A nanobody against a cyanobacterial plasmid stabilization system protein

The starting design was a 125-residue nanobody (VHH) modelled against a plasmid stabilization system protein from Cyanophyceae, with all three CDR loops resting on a mostly helical surface and a neighbouring strand.

Target sequence: MGTYSFSDAALADLETISVSLSEINPDLAIRFFEKVRDKCRQFAQFPNMGKNYSHIKTNLRGLIVENHIIFYFPRPDGIDIVRIINGYRDLESLNI

Starting nanobody: QVQLQESGGGLVQPGGSLRLSCAASGLLLLIADVGWFRQAPGKEREFVAMIDWRGGSTDYADSVKGRFTISRDNGKNTVYLQMDSLKPEDTAVYYCAADVNGDPPRELESAYDSWGQGTQVTVSS

In silico complex, binder last:
């Protein structure tokens, strides 16, 4: 039984994305978060399924939801989500 | 952590009604399961009601079923606890709590990682 958690930085990322989507259409924000929670639950069961991003930071992995990358560190019993970043951004400038 | 603020508490006569509100900074309640808990003087804090983040699943303590209704308005980023047919035994400090990491059992305090400061509800004749 795997668990997931969001860092304070990841929650701030989610809030920014949700505000932007809600300004367009509140249903977009709700749908985006549905996918985020579904994927986080899925990857908490299989923490090593995500794409390897160790070139950015040791042991970092990522999964994709609607043009965003959810960056996380795997644990034996789940995942710790550290950032949620628009995939069109310069990933080398990230402060993880 | 989600920052939460309760409002709507106060003094009311038996049989009266109050509506409590739980608001968060930003839109993070859109992504949170929310519970209400209460603590009467000299007693342990107890579960009152919960609503999931989609609004489709609710649960209530037996002592409030039929009298209290939890709801959410995602357009206003707010969760409400409508309290009808209030009794003196409902007197307590009421707390809202949020869980963005989501897993059961949601009637337990340990399921929630963010808490408001509380609002006093007093039911007195």
């Amino acid at each position: 039984m795997g668990t997931y958690s969001f860092s304070d930085a990841a929650l701030a990322d989610l809030e920014t994305i949700s505000v932007s989507l809600s300004e367009i259409n509140p249903d977009l924000a709700i749908r985006f978060f549905e996918k985020v929670r579904d994927k986080c639950r899925q990857f908490a069961q299989f923490p090593n399924m995500g794409k390897n991003y160790s070139h950015i930071k040791t042991n970092l992995r990522g999964l994709i939801v609607e043009n965003h990358i959810i960056f996380y560190f795997p644990r034996p019993d789940g995942i710790d989500i550290v950032r949620i970043i628009n995939g069109y951004r310069d990933l080398e400038s990230l402060n993880i | 952590q989600v920052q939460l603020q309760e409002s709507g508490g106060g003094l009311v006569q038996p049989g009266g009604s109050l509506r409590l509100s739980c608001a968060a900074s930003g839109l993070l309640l859109l992504i949170a399961d929310v519970g209400w808990f209460r603590q009467a003087p000299g007693k342990e804090r107890e579960f009152v009601a919960m609503i999931d983040w989609r609004g489709g699943s609710t649960d209530y303590a037996d002592s409030v079923k039929g009298r209290f209704t939890i709801s959410r308005d995602n357009g206003k980023n707010t969760v409400y606890l409508q309290m009808d047919s209030l009794k003196p035994e409902d007197t307590a400090v009421y707390y809202c709590a949020a869980d963005v990491n989501g897993d059961p059992p949601r009637e337990l305090e340990s399921a929630y990682d963010s808490w408001g400061q509380g609002t006093q509800v007093t039911v007195s004749s």

Numbering runs sequentially along each chain and follows no antibody scheme. In CDR1, Leu28 lay against target Glu15, Ile31 against target Phe33, and Asp33 formed a salt bridge with target Arg37. In CDR2, Trp53 covered target Glu34 and Arg37, while Arg54 paired with that glutamate. In CDR3, Val100 met target Leu11, and Asn101 rested on target Ser5 and hydrogen-bonded to the backbone of target Phe6.

All structures and outcomes here were computed, and none was confirmed by experiment. Each trial made mutations in the parent sequence, meaning the best nanobody so far, and only an improvement replaced it.

After Leu27→Phe + Trp53→Tyr, the binder showed a predicted loss of affinity relative to the parent sequence. Leu27 had only grazed target Ser18 and Ser22, whereas Trp53 had spread its broad ring over target Glu34 and Arg37. The variant could not be placed reliably, so it was unclear which aromatic replacement was responsible.

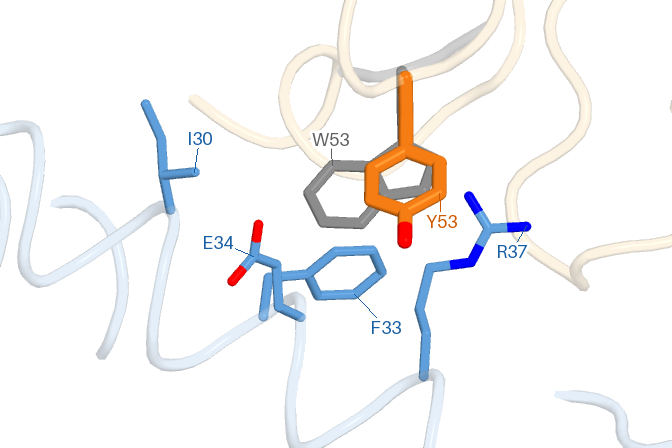
Trp53→Tyr laid onto the parent's pose beside target Phe33, Glu34 and Arg37, with the old side chain gray, the new one orange and target residues blue. Throughout, dashed lines are the polar contacts of just the one model drawn; the text follows the consensus of the predictions, so the two can differ.

In a word, the prediction for Asn101→Gln + Asp103→Asn was neutral. Gln101 kept both the packing on target Ser5 and the hydrogen bond to the backbone of target Phe6, suggesting room for a longer amide. Position 103 made no lasting contact with or without its charge. Neither mutation was kept.

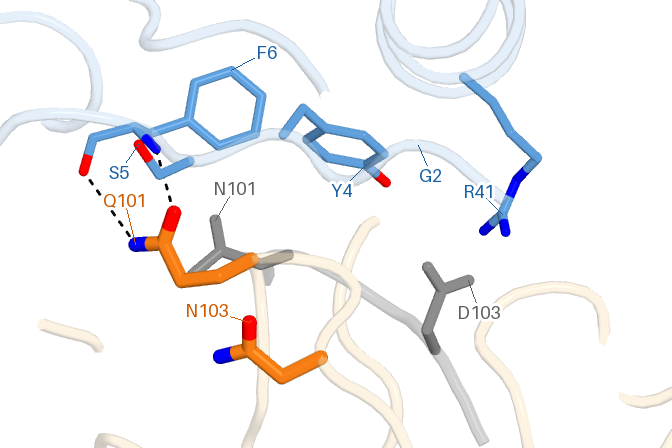
Asn101→Gln + Asp103→Asn with target Tyr4, Ser5, Phe6 and Arg41.

Within the binder, Leu30→Ile + Asn101→Leu decreased the computed affinity. Leu30 had just brushed target Phe33. Leucine at 101 is similar in size to asparagine but has no amide to bond with the backbone of target Phe6. That was a plausible cost, although no dependable pose emerged to confirm it.

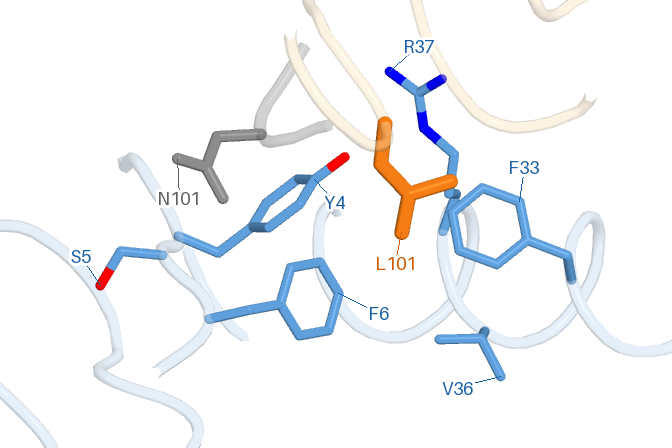
Asn101→Leu laid onto the parent's pose near target Tyr4, Ser5 and Phe6.

With Leu28→Tyr + Gly102→Asp, the complex was expected to be about as stable as before. Leu28 had leaned on target Glu15, and Gly102 had lain at the edge of contact with target Tyr4 and Arg37. An aspartate might suit a nearby arginine, but the variant's placement was too uncertain to show any pairing, and the parent sequence stayed.

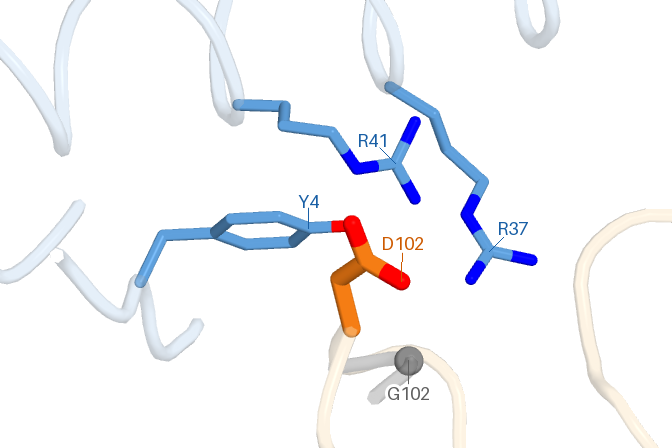
Gly102→Asp laid onto the parent's pose near target Tyr4, Arg37 and Arg41.

Calculations indicated that Leu28→Ala + Ile31→Val disfavored complex formation. Both mutations shortened side chains that had touched the target, at its Glu15 and Phe33 respectively. Less buried nonpolar surface may have contributed, but the model settled on no clear arrangement.

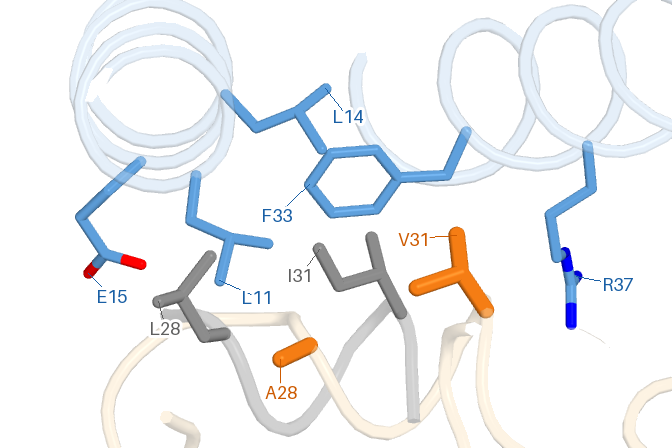
Leu28→Ala + Ile31→Val with target Leu11, Leu14, Glu15 and Phe33.

For Ile31→Phe + Asn101→Tyr, the model expected binding to fall. One ring replaced the branched side chain lying on target Phe33, and another replaced the amide bonded to the backbone of target Phe6. Either might have been a poor fit in shape, and there was no trustworthy pose to tell them apart.

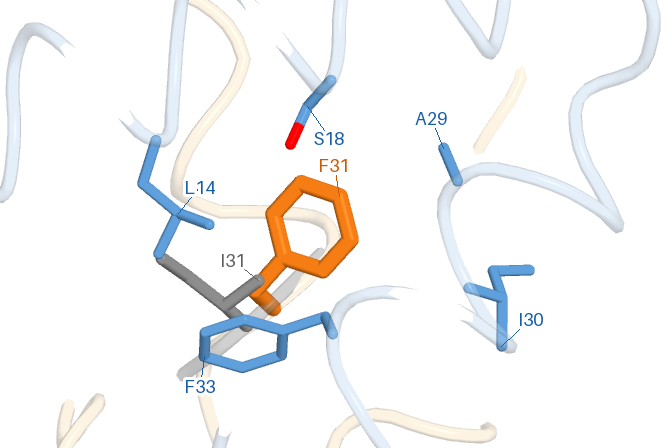
Ile31→Phe with target Leu14, Ile30 and Phe33.

After Leu30→Ile + Ile31→Arg, predicted affinity dropped. Both original residues had faced target Phe33, Leu30 only marginally. Arginine brought a long, charged side chain to a nonpolar contact, which may have been unfavorable, though its position in the variant remained unresolved.

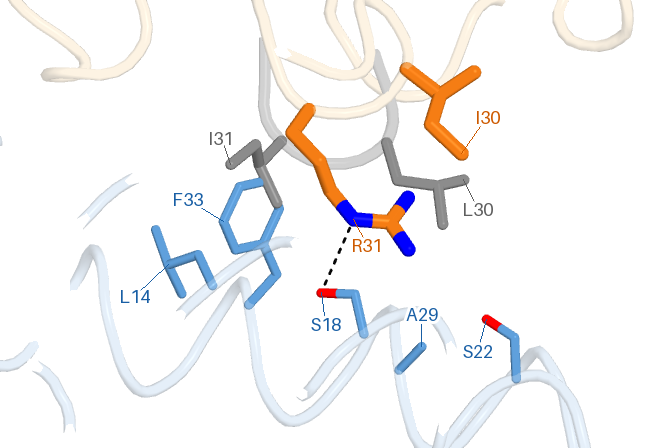
Leu30→Ile + Ile31→Arg with target Leu14, Ser18 and Phe33.

Summed up in a word, Ile31→Leu + Asn101→Gln was predicted to be worse. The variant had no convincing pose. Since Gln101 had earlier preserved its contacts in a neutral pair, suspicion fell on Leu31. Leucine branches farther from the backbone than isoleucine, so the fit against target Phe33 may have depended on shape as well as hydrophobicity.

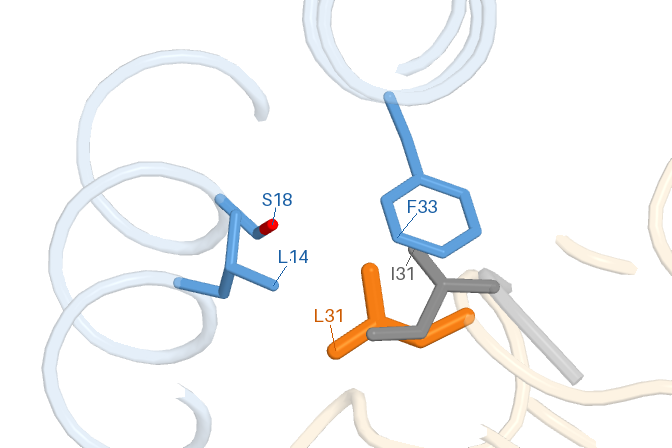
Ile31→Leu with target Leu14, Ser18 and Phe33.

The Leu27→Phe + Val100→Thr change lowered the binder's modelled affinity. Threonine keeps valine's shape but puts a hydroxyl where Val100 had met the nonpolar target Leu11. Phenylalanine, replacing a leucine that skimmed target Ser18 and Ser22, had now appeared in both this and an earlier unfavorable pair. With the binding geometry undetermined, either could have mattered.

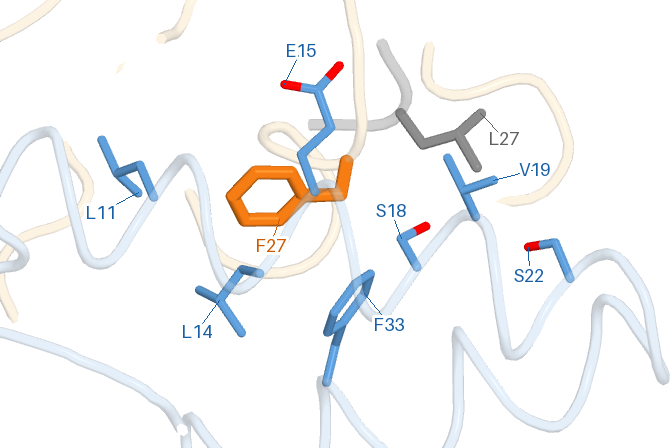
Leu27→Phe with target Glu15, Ser18, Ser22 and Phe33.

Once the binder acquired Leu30→Arg + Arg54→Lys, the complex was predicted to be less stable. Arg30 introduced a charge near target Phe33. Lys54 kept the positive charge that had paired with target Glu34, but lacked arginine's flat, multi-donor head. The model could not establish whether the salt bridge survived.

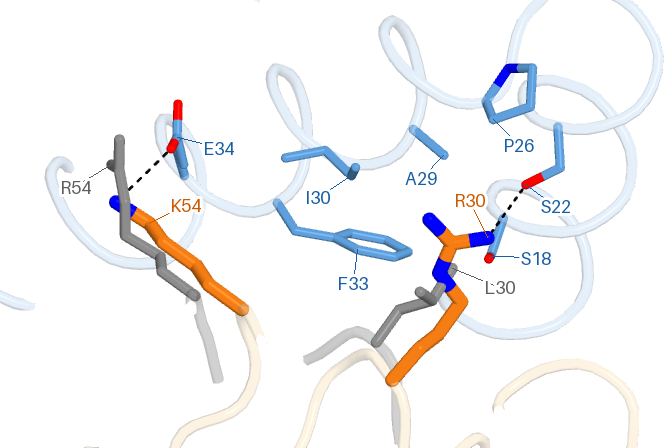
Leu30→Arg + Arg54→Lys with target Ile30, Phe33 and Glu34.

In the calculations, Arg54→Leu + Asp103→Gly worked against complex formation. Leucine cannot form the salt bridge that Arg54 had made with target Glu34, while Asp103 had no regular partner to lose. The missing charge pair was the likelier cause, although glycine could also have loosened CDR3, and no firm pose was available.

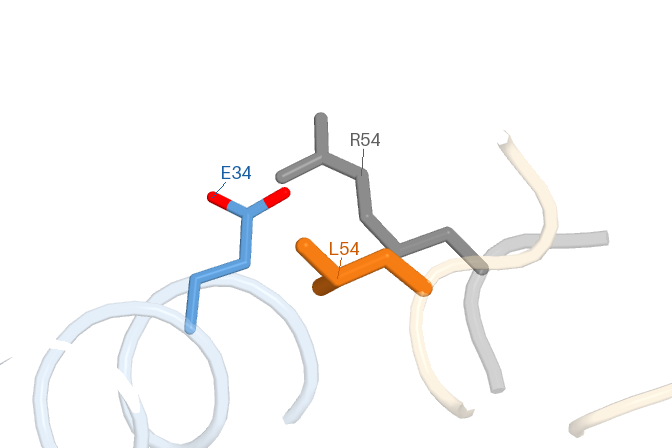
Arg54→Leu beside target Glu34.

For Ile31→Val + Arg54→Ala, binding was expected to weaken. Valine offered less surface to target Phe33, and alanine removed both the reach and the charge that had engaged target Glu34. This variant also lacked a reliable placement, so the costs could not be separated.

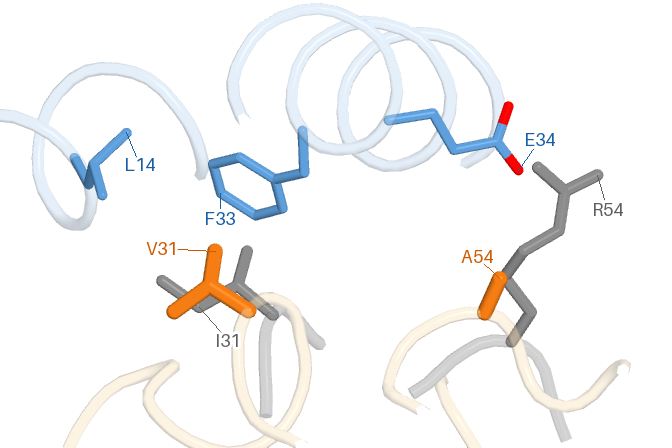
Ile31→Val + Arg54→Ala with target Leu14, Phe33 and Glu34.

After Leu27→His + Trp53→Tyr, the binder showed a predicted gain in affinity, and this became the parent sequence. Where Leu27 had hardly reached the target, His27 packed against target Ser18 and Phe33 and hydrogen-bonded through its backbone to target Glu15. Tyr53 kept the contact with target Arg37 but not Glu34. Ile31 gained target Phe6, and Leu28 left target Glu15. Tyr53 had fared worse alongside Phe27, so histidine was preferable to phenylalanine here, perhaps because a smaller, polar ring suited the serines and glutamate nearby.

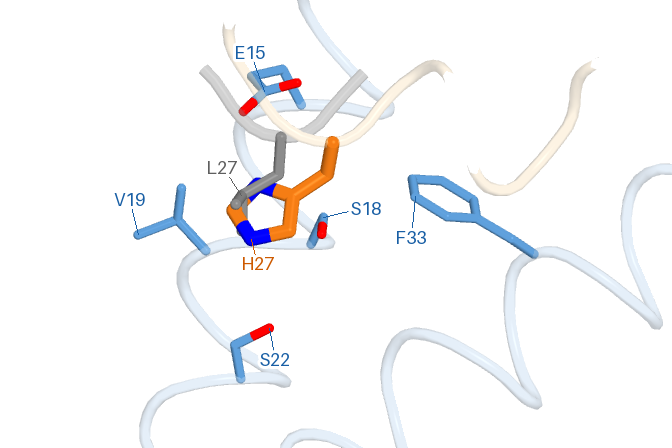
Leu27→His with target Glu15, Ser18, Ser22 and Phe33.

The one-word forecast for Ala32→Pro + Asp103→Lys was better, and both mutations were carried forward. Neither old residue had a persistent contact, and the new ones only brushed the target, Pro32 at its Arg37 and Lys103 at its Thr3. Elsewhere, Leu30 moved from target Ile30 to Leu14, and Tyr53 reached target Asp38. His27 now packed on target Glu15, giving up its backbone bond there and its contact with target Ser18. Proline may have stiffened CDR1, but the direct contacts did little to explain the gain.

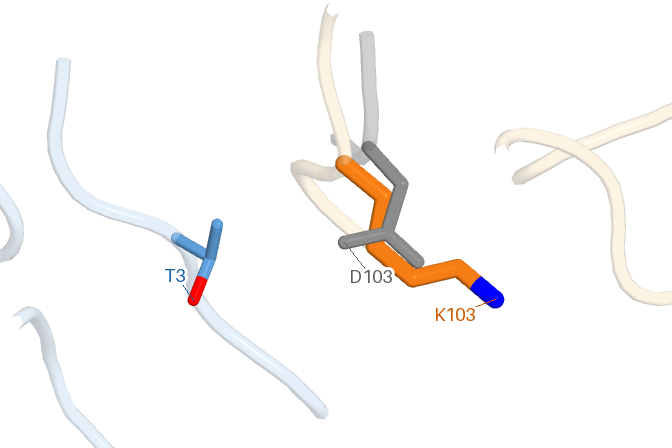
Asp103→Lys beside target Thr3.

Within the binder, Ile31→Val + Tyr53→Arg sharply decreased predicted affinity. In the parent sequence, Ile31 lay on target Ile30 and bonded through its backbone to target Arg37. Tyr53 sat among target Glu34, Arg37, Asp38 and Arg41, hydrogen-bonding to the last two. Arginine might have suited the acids, but it also brought positive charge toward the target's arginines, a possible penalty that the poorly defined pose left untested.

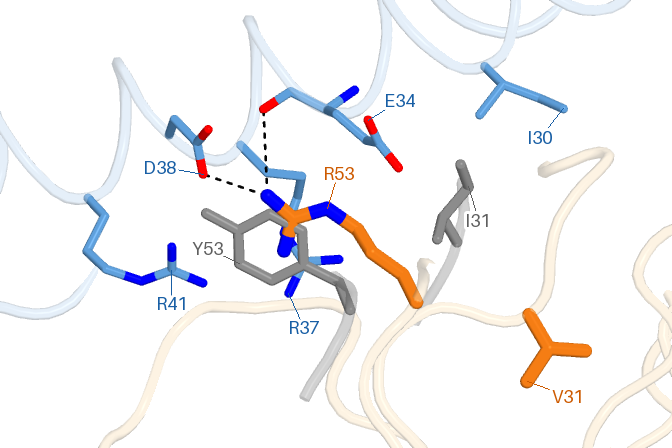
Ile31→Val + Tyr53→Arg with target Ile30, Glu34, Arg37, Asp38 and Arg41.

With Leu29→Tyr + Arg106→Leu, the complex was predicted to be much more stable, and the pair entered the parent sequence. Leu29 had made only glancing contact with target Ser18 and Phe33, whereas Tyr29 lay across target Ser18, Ser22, Pro26 and Ala29, small residues that leave room for a flat ring. Arg106 had held a positive charge close to target Arg37. Leu106 stayed clear of the target, and the backbone of Asn101 gained a hydrogen bond to that arginine. Added packing and relieved repulsion could both have helped.

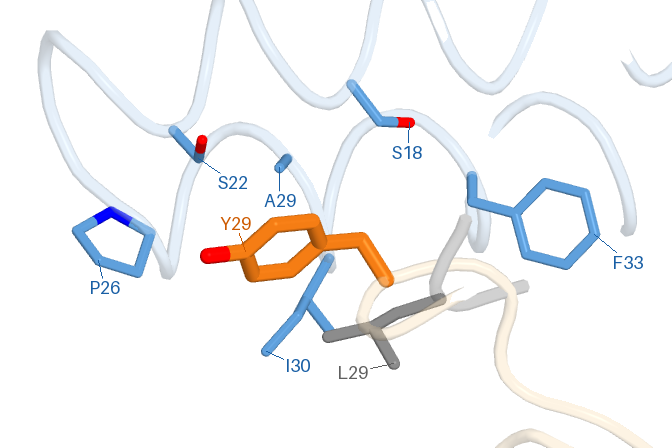
Leu29→Tyr with target Ser18, Ser22, Pro26 and Ala29.

Calculations indicated that Gly102→Glu + Pro104→Tyr strongly disfavored complex formation. Gly102 had by now formed a backbone-to-backbone hydrogen bond with target Tyr4, and Pro104 rested on target Met1. Glycine and proline both shape a loop, so replacing them may have disturbed this close approach, though no credible pose showed how. The earlier neutral pair containing Asp102 had been made in a parent without that bond.

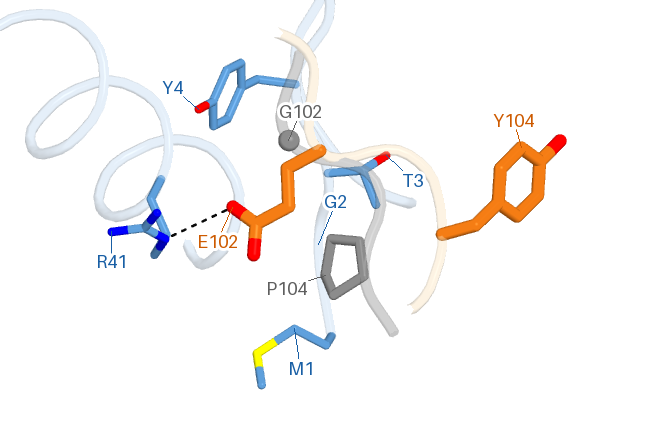
Gly102→Glu + Pro104→Tyr with target Met1, Thr3, Tyr4 and Arg41.

For Leu30→Tyr + Tyr53→Ser, the model expected binding to fall steeply and could not position the variant with confidence. Leu30 had nestled against target Leu14 and Phe33, where a larger, partly polar ring may not have fitted. Serine kept a hydroxyl at 53, but was probably too short to cover target Glu34 and Arg37 or to bond with the side chain and backbone of target Asp38 as tyrosine had.

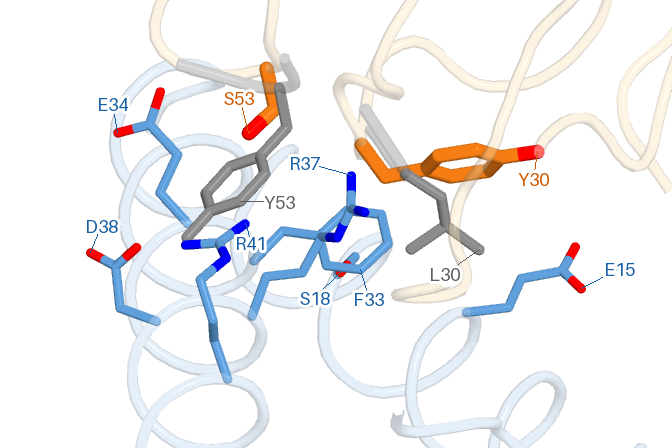
Leu30→Tyr + Tyr53→Ser with target Phe33, Glu34, Arg37 and Asp38.

After Tyr53→Trp + Ala111→Gly, the binder showed a large predicted loss of affinity. The restored tryptophan still lay on target Glu34 and Arg37, but lost the packing and hydrogen bonds at target Asp38. Arg54 also lost its contact and salt bridge with target Glu34, and Asn101 its backbone bond to target Arg37. Position 111 stayed off the interface throughout, which pointed to the bulkier ring and missing hydroxyl at 53, without excluding an indirect effect of glycine.

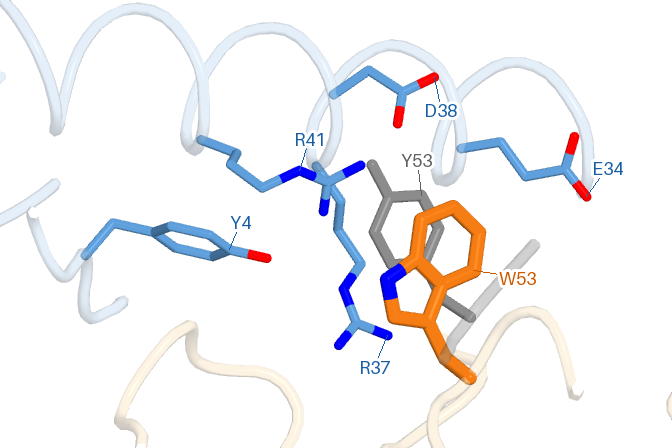
Tyr53→Trp with target Glu34, Arg37, Asp38 and Arg41.

The best design overall carried Leu27→His + Leu29→Tyr + Ala32→Pro + Trp53→Tyr + Asp103→Lys + Arg106→Leu. It was predicted to bind far better than the starting design, with moderate confidence in the modelled interface.

Final nanobody: QVQLQESGGGLVQPGGSLRLSCAASGHLYLIPDVGWFRQAPGKEREFVAMIDYRGGSTDYADSVKGRFTISRDNGKNTVYLQMDSLKPEDTAVYYCAADVNGKPPLELESAYDSWGQGTQVTVSS

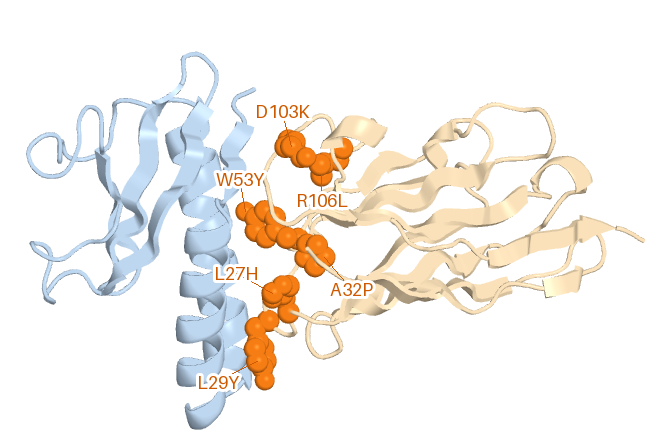
The whole final complex, with the target pale blue, the binder pale orange and side chains that differ from the start as orange spheres.

Taken together, the predictions favored a binder that accommodated target Arg37, with Asp33 supplying a salt bridge and the backbones of Ile31, Val100 and Asn101 supplying hydrogen bonds. Beside it, they favored Tyr53, whose ring packed along the helix and whose hydroxyl could bond to target Asp38, and Arg54, which paired with target Glu34 and Asp38. In CDR1 they favored a small polar ring at 27, bonded to target Glu15, and a broad aromatic at 29, over the patch around target Ser22 and Pro26. Aliphatic Leu30 and Val100 covered target Phe33, with Leu30 also reaching target Leu14. Along the target's N-terminal segment, the preferred arrangement was an amide at 101 for the Phe6 backbone, Gly102 against Tyr4 and Pro104 on Met1.

Because mutations came in pairs, the cautions were less certain for any single residue. The predictions argued against positive charge near target Arg37, phenylalanine at 27, replacing Leu30, Ile31 or Arg54, and removing the amide at 101. Once the interface had tightened, they weighed most heavily against pairs that exchanged Tyr53 or altered Gly102 and Pro104.